A nanobody against an archaeal Toprim domain protein

The nanobody covers the face of a helix near the target's N-terminus, together with neighboring helices and loops and the C-terminal tail. This surface mixes charged and hydrophobic side chains. It belongs to a Toprim domain-containing protein from Candidatus Bathyarchaeota archaeon, and the sequence may be just one domain of that protein.

Target sequence: MSLQERLESLMHLLELLAEESDKGLPIIVEGRRDEEALRKLGIRGSVVLSKNFGRSLVDVVDYVQRLGDEAIILVDFDRRGQEWAMNLARNLESAGVTANLQFWREFMHVAGRWVKDVEGIPSFIETLKRKVNRF

Starting nanobody: EVQLVESGGGLVQPGGSLRLSCAASGRTSGIYATGWFRQAPGKGRELVASIYLRINITYYPDSVEGRFTISRDNAKRMVYLQMNSLRAEDTAVYYCAAKSSRSISGYTVYWGQGTQVTVSS

Backbone model:
Amino acid sequence: MSLQERLESLMHLLELLAEESDKGLPIIVEGRRDEEALRKLGIRGSVVLSKNFGRSLVDVVDYVQRLGDEAIILVDFDRRGQEWAMNLARNLESAGVTANLQFWREFMHVAGRWVKDVEGIPSFIETLKRKVNRF
Amino acid sequence: EVQLVESGGGLVQPGGSLRLSCAASGRTSGIYATGWFRQAPGKGRELVASIYLRINITYYPDSVEGRFTISRDNAKRMVYLQMNSLRAEDTAVYYCAAKSSRSISGYTVYWGQGTQVTVSS
Repeated sequence: MSLQERLESLMHLLELLAEESDKGLPIIVEGRRDEEALRKLGIRGSVVLSKNFGRSLVDVVDYVQRLGDEAIILVDFDRRGQEWAMNLARNLESAGVTANLQFWREFMHVAGRWVKDVEGIPSFIETLKRKVNRF
Repeated sequence: EVQLVESGGGLVQPGGSLRLSCAASGRTSGIYATGWFRQAPGKGRELVASIYLRINITYYPDSVEGRFTISRDNAKRMVYLQMNSLRAEDTAVYYCAAKSSRSISGYTVYWGQGTQVTVSS
């Protein structure tokens, strides 16, 4: 996958994410800087912080459950993030909330070699834009 | 399936301003990005601005940055190009283009018919 193809895929993926967020699906991220990155990119819907305030997994699941029956998981792209994503997904599913991991898998595929987390996505976009100069 | 119609072109003096509009109709639900291109006689098409539907990402080449501004009105399905401080070299046919897809892989590009912008004394 070329840098141009990565940039195109990344931008399209962000547009799809923004669309789901506008429809009311909450996005679960790890910390406040991840939320700030999403807001910088124009994501306007609910964002749930999973680790930033000592929240237990049960607290996160209970809160998300009150928001709706599906949530997007968008945690770190490394091995620790993978373990956390799987644990969170299992507990959401047990509580009747569909755990949407598709965005997390796609972001990791497109950008995971260069960025560790959602916080890093805005700067990665700027780097790609300087290296490719196309619509 | 998607139709794009540009408007707002015309004749203007150097230093003047024009605002181009791009109206999208038809099956527009998959559109996620819109761009403005221009083509002067004997030249290839040049991207001069792009904007995404929901995310806060825009693009301008150096030749127009600071003079041209792209904006959107999603409720009206409109995209605009404000062109200020126009120069003779901005003379071209301006085309609206839209990227459409319902999935992460692949997309279709739709083009408008173009609107003429002429900058002349």

All structures and all shifts in binding described here come from computation, and none has been checked by experiment. Residues are numbered sequentially along each chain, not by an antibody scheme. Each step makes substitutions in the current lead, meaning the best nanobody so far, and is compared with it.

1. What does Y107M do in CDR3? The modelled interaction gets weaker. Tyr107 rests against the target's Glu8, whereas methionine finds no lasting partner, perhaps because a flexible chain cannot replace the broad face of a ring. The starting design remains the current lead.

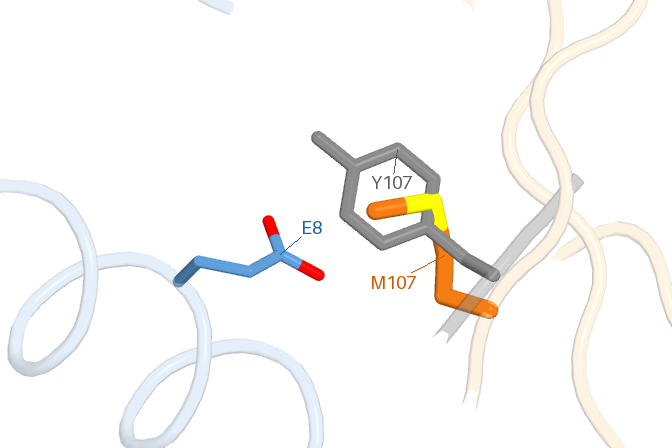
Y107M beside target Glu8, with the old side chain in gray, the new one in orange and target residues in blue. Dashes in these pictures mark polar contacts in a single prediction; the text goes by what most predictions agree on, which may be fewer bonds.

2. How does the design fare with L53R in CDR2 and K99I in CDR3? Computed binding goes down sharply, and neither is kept. Lys99 forms a salt bridge with the target's Glu8, lies against its terminal Phe135 and hydrogen-bonds to that residue's backbone. Isoleucine does none of this. Arg53 also loses the backbone hydrogen bond that Leu53 makes to target Glu15, so either substitution could contribute.

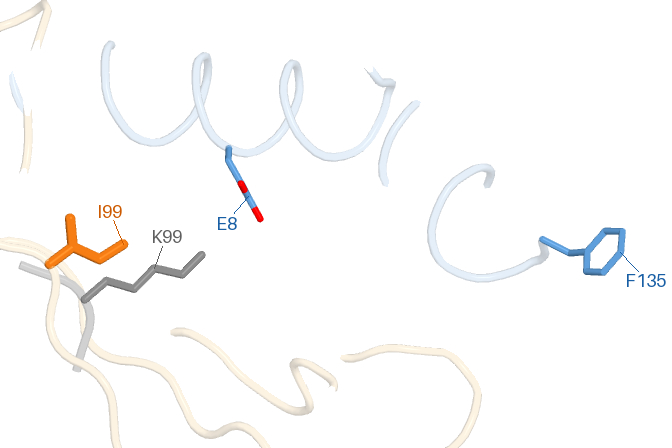
K99I with target Glu8 and Phe135.

3. What follows from Y59D in CDR2 together with Y107D? The pair is predicted to destabilize the complex greatly and is dropped. Asp59 trades tyrosine's hydrogen bond and packing with target Asn133 for contact with Lys129 and a salt bridge to Arg134. Asp107 leaves the target's Glu8 and only grazes His12. The new charge pair apparently cannot make up for what is lost.

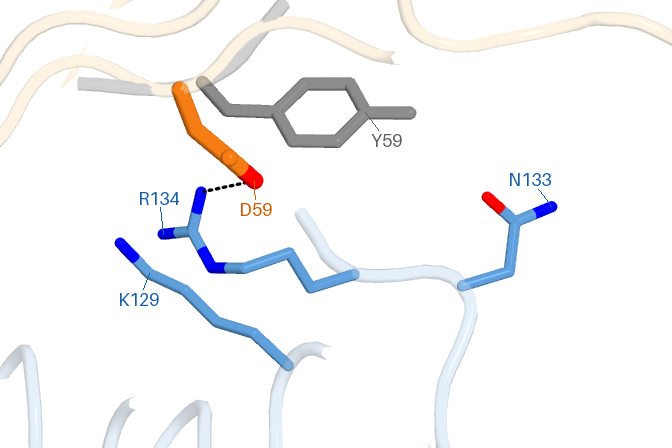
Y59D with target Lys129, Asn133 and Arg134.

4. What is the effect of K99M alone? It underperforms badly in silico, leaving the lead unchanged. Methionine is close to lysine in length but holds neither Glu8 nor Phe135 of the target, and the binder's Ala33 and Phe37 also lose touch with Phe135. Since isoleucine loses the same partners, lysine's charged amino group probably helps secure the target's tail.

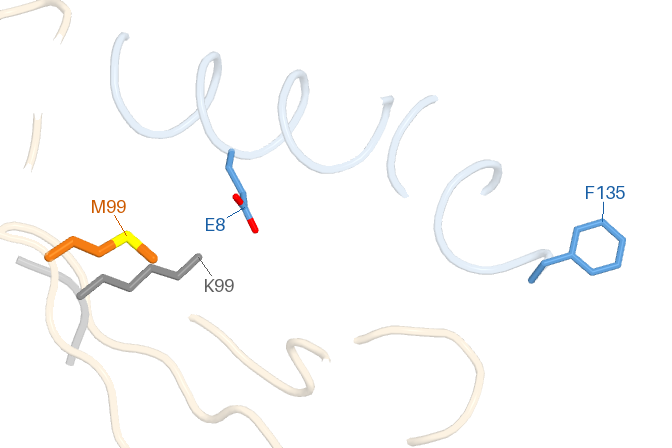
K99M with target Glu8 and Phe135.

5. How does CDR2 respond to I55Y? The substitution is predicted to be very harmful and is discarded. Ile55 nestles against the target's Met11, Leu14 and Glu15, with its backbone hydrogen-bonded to Glu15. A large ring may not fit there, but the variant cannot be placed reliably on the target, so its contacts are unknown.

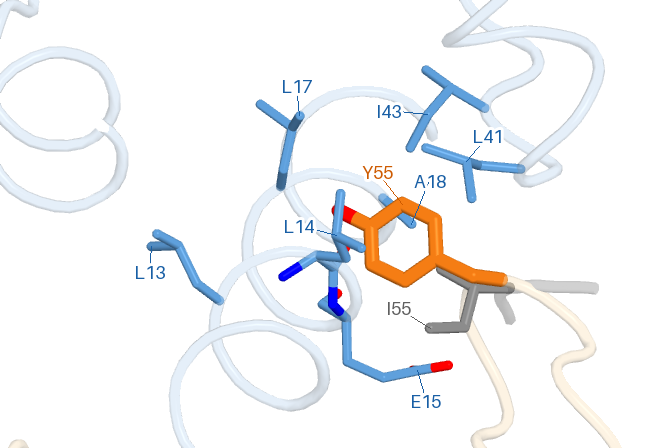
I55Y laid onto the earlier design's pose, near target Leu14, Glu15, Ala18 and Leu41.

6. What happens when CDR3 takes both A97Y and I104Y? Computed binding goes down, so the lead stands. Tyr104 keeps the backbone hydrogen bond to target His12 and the contacts with Leu13 and Glu106, exchanging Leu16 for Gln102 and Phe103. Tyr97 makes no stable contact where alanine brushes target Phe135, and the binder's Ala33, Phe37 and Leu47 all lose that ring. Added bulk may disturb its seat, though the two substitutions cannot be separated.

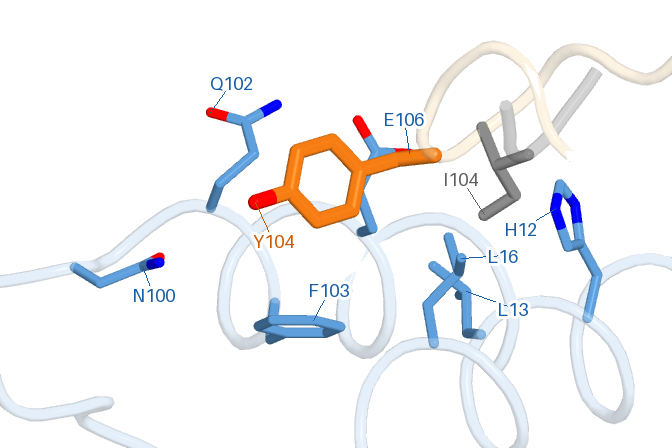
I104Y among target His12, Leu13, Leu16, Gln102, Phe103 and Glu106.

7. What about Y107A? The modelled interaction weakens, and tyrosine stays. Alanine does not reach the target's Glu8, and the binder's Tyr32 loses its hydrogen bond to that residue. With methionine and aspartate also failing to keep the Glu8 contact, the ring seems to suit this stretch of helix.

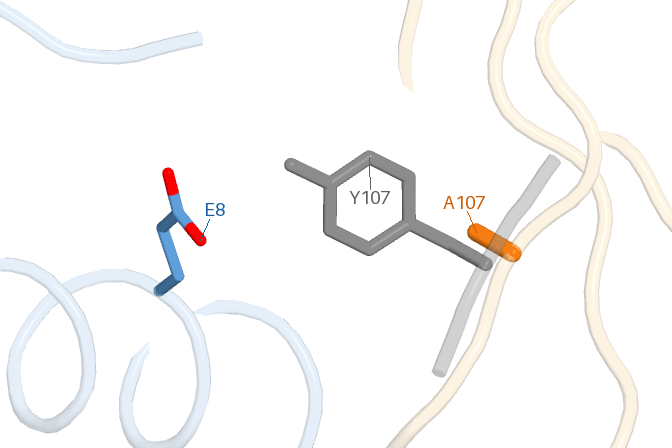
Y107A with target Glu8.

8. How do Y32F in CDR1 and I104L in CDR3 perform together? They are predicted to stabilize the complex, and both enter the current lead. Phe32 still lies against target His12 and Glu15 but lacks the hydroxyl that bonded to Glu8. Leu104 gives up the backbone bond to His12, retains the target's Leu13, Leu16 and Glu106, and adds Gln102 and Phe103. The binder's Ser101 and Tyr107 now engage His12, while its Lys99 loses the Glu8 salt bridge. Broader packing may outweigh the lost polar bonds, but neither substitution can be credited alone.

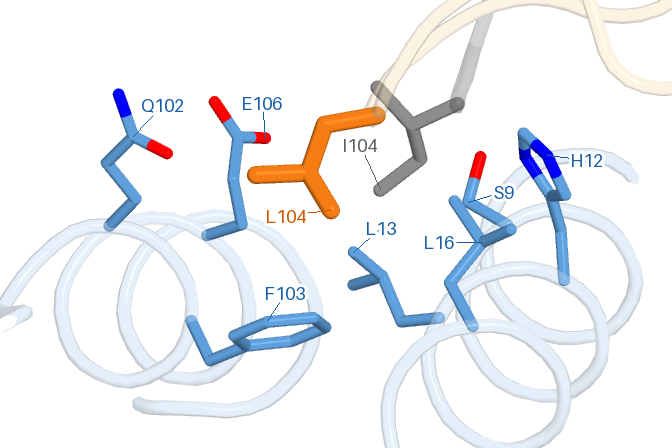
I104L among target His12, Leu13, Leu16, Gln102, Phe103 and Glu106.

9. What does S105T do in CDR3? Computed binding goes up, and this variant becomes the current lead. Serine only skims the target's His12 and Glu106, whereas threonine settles against Glu106, plausibly through its extra methyl group. The binder's Asn56 also gains a hydrogen bond to the backbone of target Lys40.

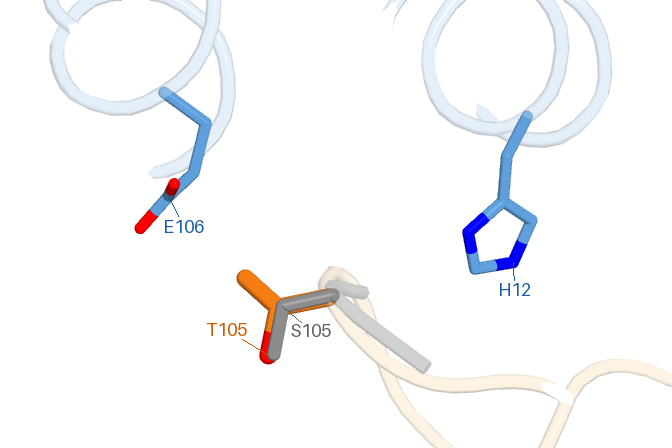
S105T with target His12 and Glu106.

10. What comes of I55H in CDR2 with S103R in CDR3? The pair is predicted to be severely harmful and is set aside. In the lead, Ile55 sits against the target's Met11, Leu14 and Glu15, and the backbone of Ser103 bonds to target His12. The variant has no trustworthy pose. The parallel with I55Y suggests that rings suit position 55 poorly, although Arg103 may share the blame.

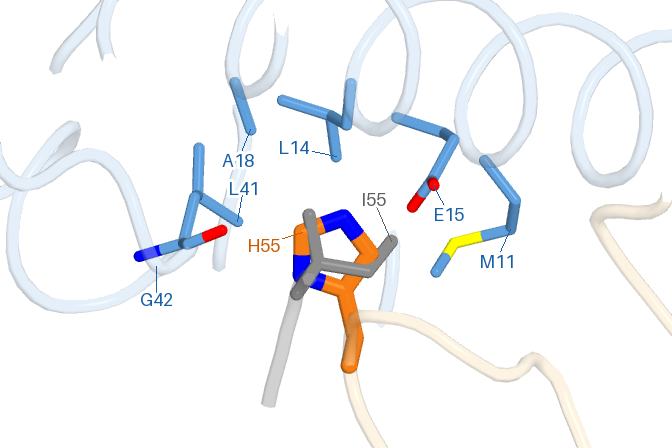
I55H near target Met11, Leu14, Glu15, Ala18 and Leu41.

11. How does V109E fare in CDR3? The modelled interaction gets much weaker, so the lead keeps its valine. Neither side chain makes lasting contact with the target. The binder's Asn56 loses its bond to target Lys40 and its Tyr107 slips off His12, but these indirect changes do not clearly explain so large a drop.

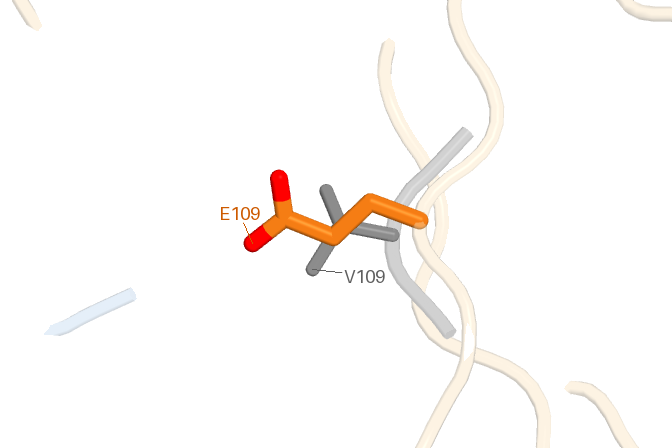
V109E, with no target residue close enough to be drawn.

12. What do Y52D and N56S do in CDR2? Together they are predicted to destabilize the complex strongly, and neither is carried forward. Tyr52 covers the target's Met11 and Glu15, while aspartate scarcely reaches Met11 and may be repelled by this acidic helix. Ser56 loses asparagine's hydrogen bonds to the backbone of target Lys40 and Leu41. The binder's Ile55 also loses packing with Leu14 and Glu15, suggesting that the whole loop loosens.

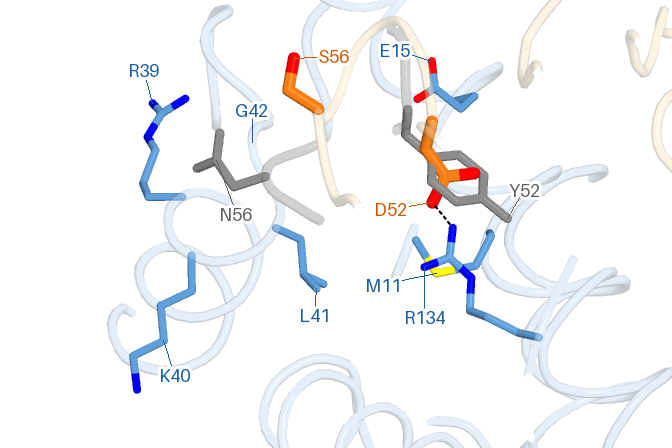
Y52D and N56S with target Met11, Glu15, Lys40 and Leu41.

13. What is the result of S103G? It underperforms in silico and is not adopted. The backbone hydrogen bond to target His12 survives, though the neighboring Leu104 loses contact with the target's Leu16. Glycine may make CDR3 too flexible, but the contacts alone do not establish that.

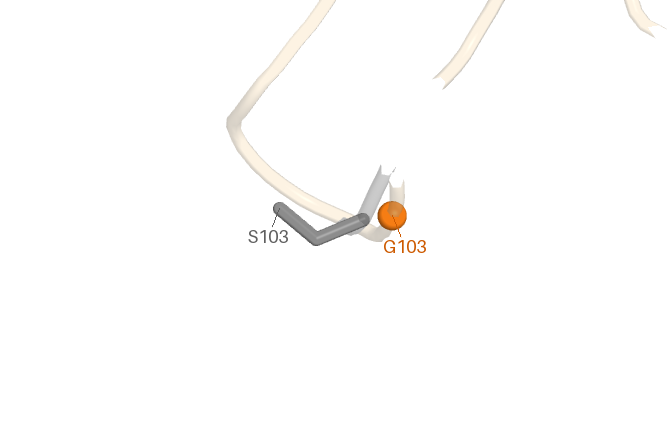
S103G, with no target residue close enough to be drawn.

14. What about R102T, next door in CDR3? It is predicted to be harmless but no real help, so the lead is unchanged. Neither arginine nor threonine holds on to the target. Leu104 again loses target Leu16, which suggests that this loss alone does not account for the previous step.

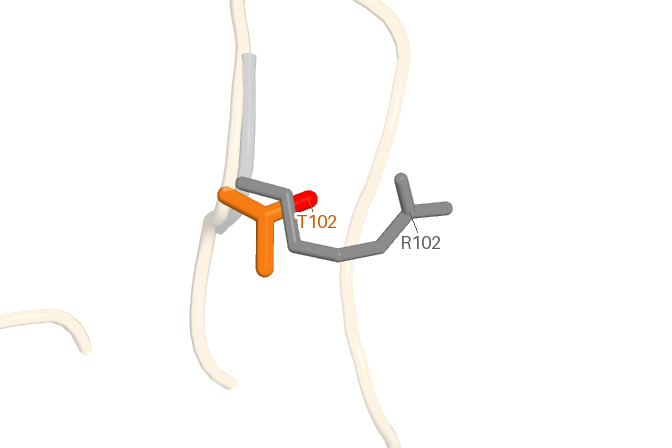
R102T, with no target residue close enough to be drawn.

15. What happens when F32Y and T105S restore two starting residues? Computed binding goes down, and the lead retains Phe32 and Thr105. Tyr32 regains its hydrogen bond to target Glu8, and the binder's Lys99 regains its salt bridge. However, Ser105 and Leu104 both lose the target's Glu106, and Tyr107 loses Glu8 and His12. This agrees with the benefit of threonine in step 9 and leaves the separate effect of position 32 unresolved.

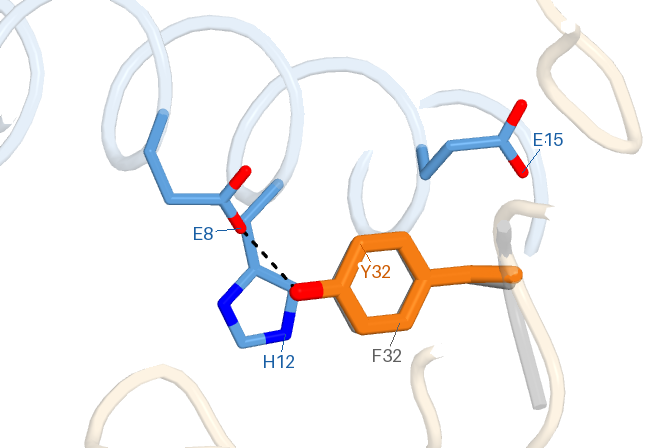
F32Y with target Glu8, His12 and Glu15.

16. How does L53R fare alongside Y107D? The pair underperforms by a wide margin in silico and is dropped. Arg53 preserves the backbone bond to target Glu15. Asp107 loses the hydrogen bond to Glu8 and the contact with His12 that tyrosine makes in this lead, and the binder's Leu104 and Thr105 come away from target Glu106. Earlier results at position 107 make the missing ring the likelier cause.

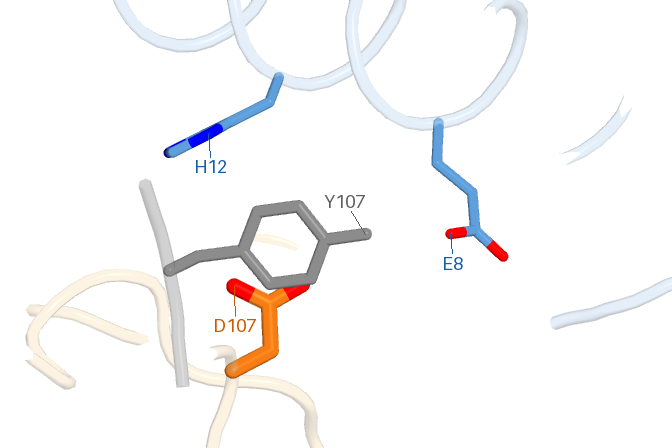
Y107D with target Glu8 and His12.

17. And what does L53R do alongside V109E? The modelled interaction gets stronger, and both join the current lead. Arg53 keeps the same backbone bond to target Glu15. Glu109 now forms a salt bridge with the target's Arg134, despite lying near the like-charged Glu8. Framework residues Arg45 and Leu47 gain backbone hydrogen bonds to target Asn133, which Tyr59 releases. Because V109E alone is predicted to be very harmful, its effect depends on Arg53, for reasons the contacts at position 53 do not reveal.

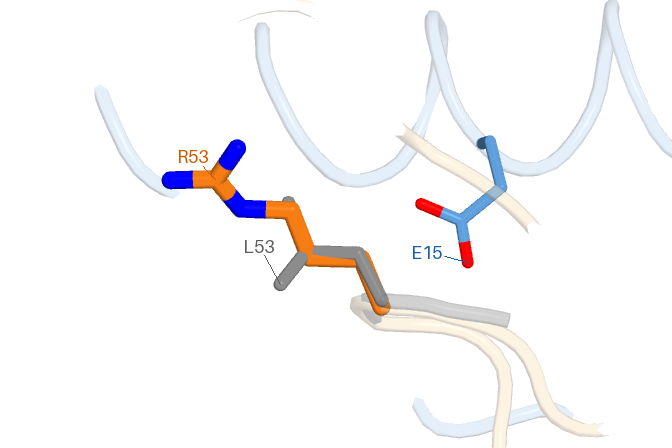
L53R with target Glu15.

The best design overall comes from step 17. It carries Y32F, L53R, I104L, S105T and V109E, has a confidently modelled interface, and far outperforms the starting nanobody in silico.

Final nanobody: EVQLVESGGGLVQPGGSLRLSCAASGRTSGIFATGWFRQAPGKGRELVASIYRRINITYYPDSVEGRFTISRDNAKRMVYLQMNSLRAEDTAVYYCAAKSSRSLTGYTEYWGQGTQVTVSS

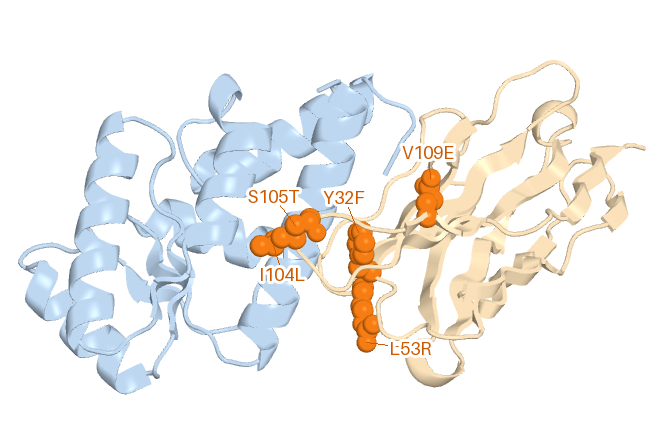
The final complex, with the target in pale blue, the binder in pale orange and the side chains that differ from the start as orange spheres.

Along the target's N-terminal helix, the predictions favor a CDR2 with aromatic Tyr52 and branched, aliphatic Ile55 against Met11 and Glu15. Asn56 lies beside the target's Leu41, and Arg54, never varied here, pairs with its Glu15 and Asp22. They also favor rings at binder positions 32 and 107 against target His12, serine over glycine at 103, and threonine over serine at 105. Leu104, adopted together with Phe32, supplies hydrophobic contact with the target's Leu16 and Phe103, while binder position 102 tolerates threonine.

At the target's tail, the predictions favor Lys99 beside Phe135, which the binder's Ala33, Phe37, Leu47 and Ala97 also surround. Glu109 is favored opposite target Arg134 only in company with Arg53. They argue against rings at binder position 55, hydrophobic replacements for Lys99 and loss of the ring at 107. With less certainty, since these were tried only in pairs, they also argue against bulk at 97 and aspartate at 52 or 59.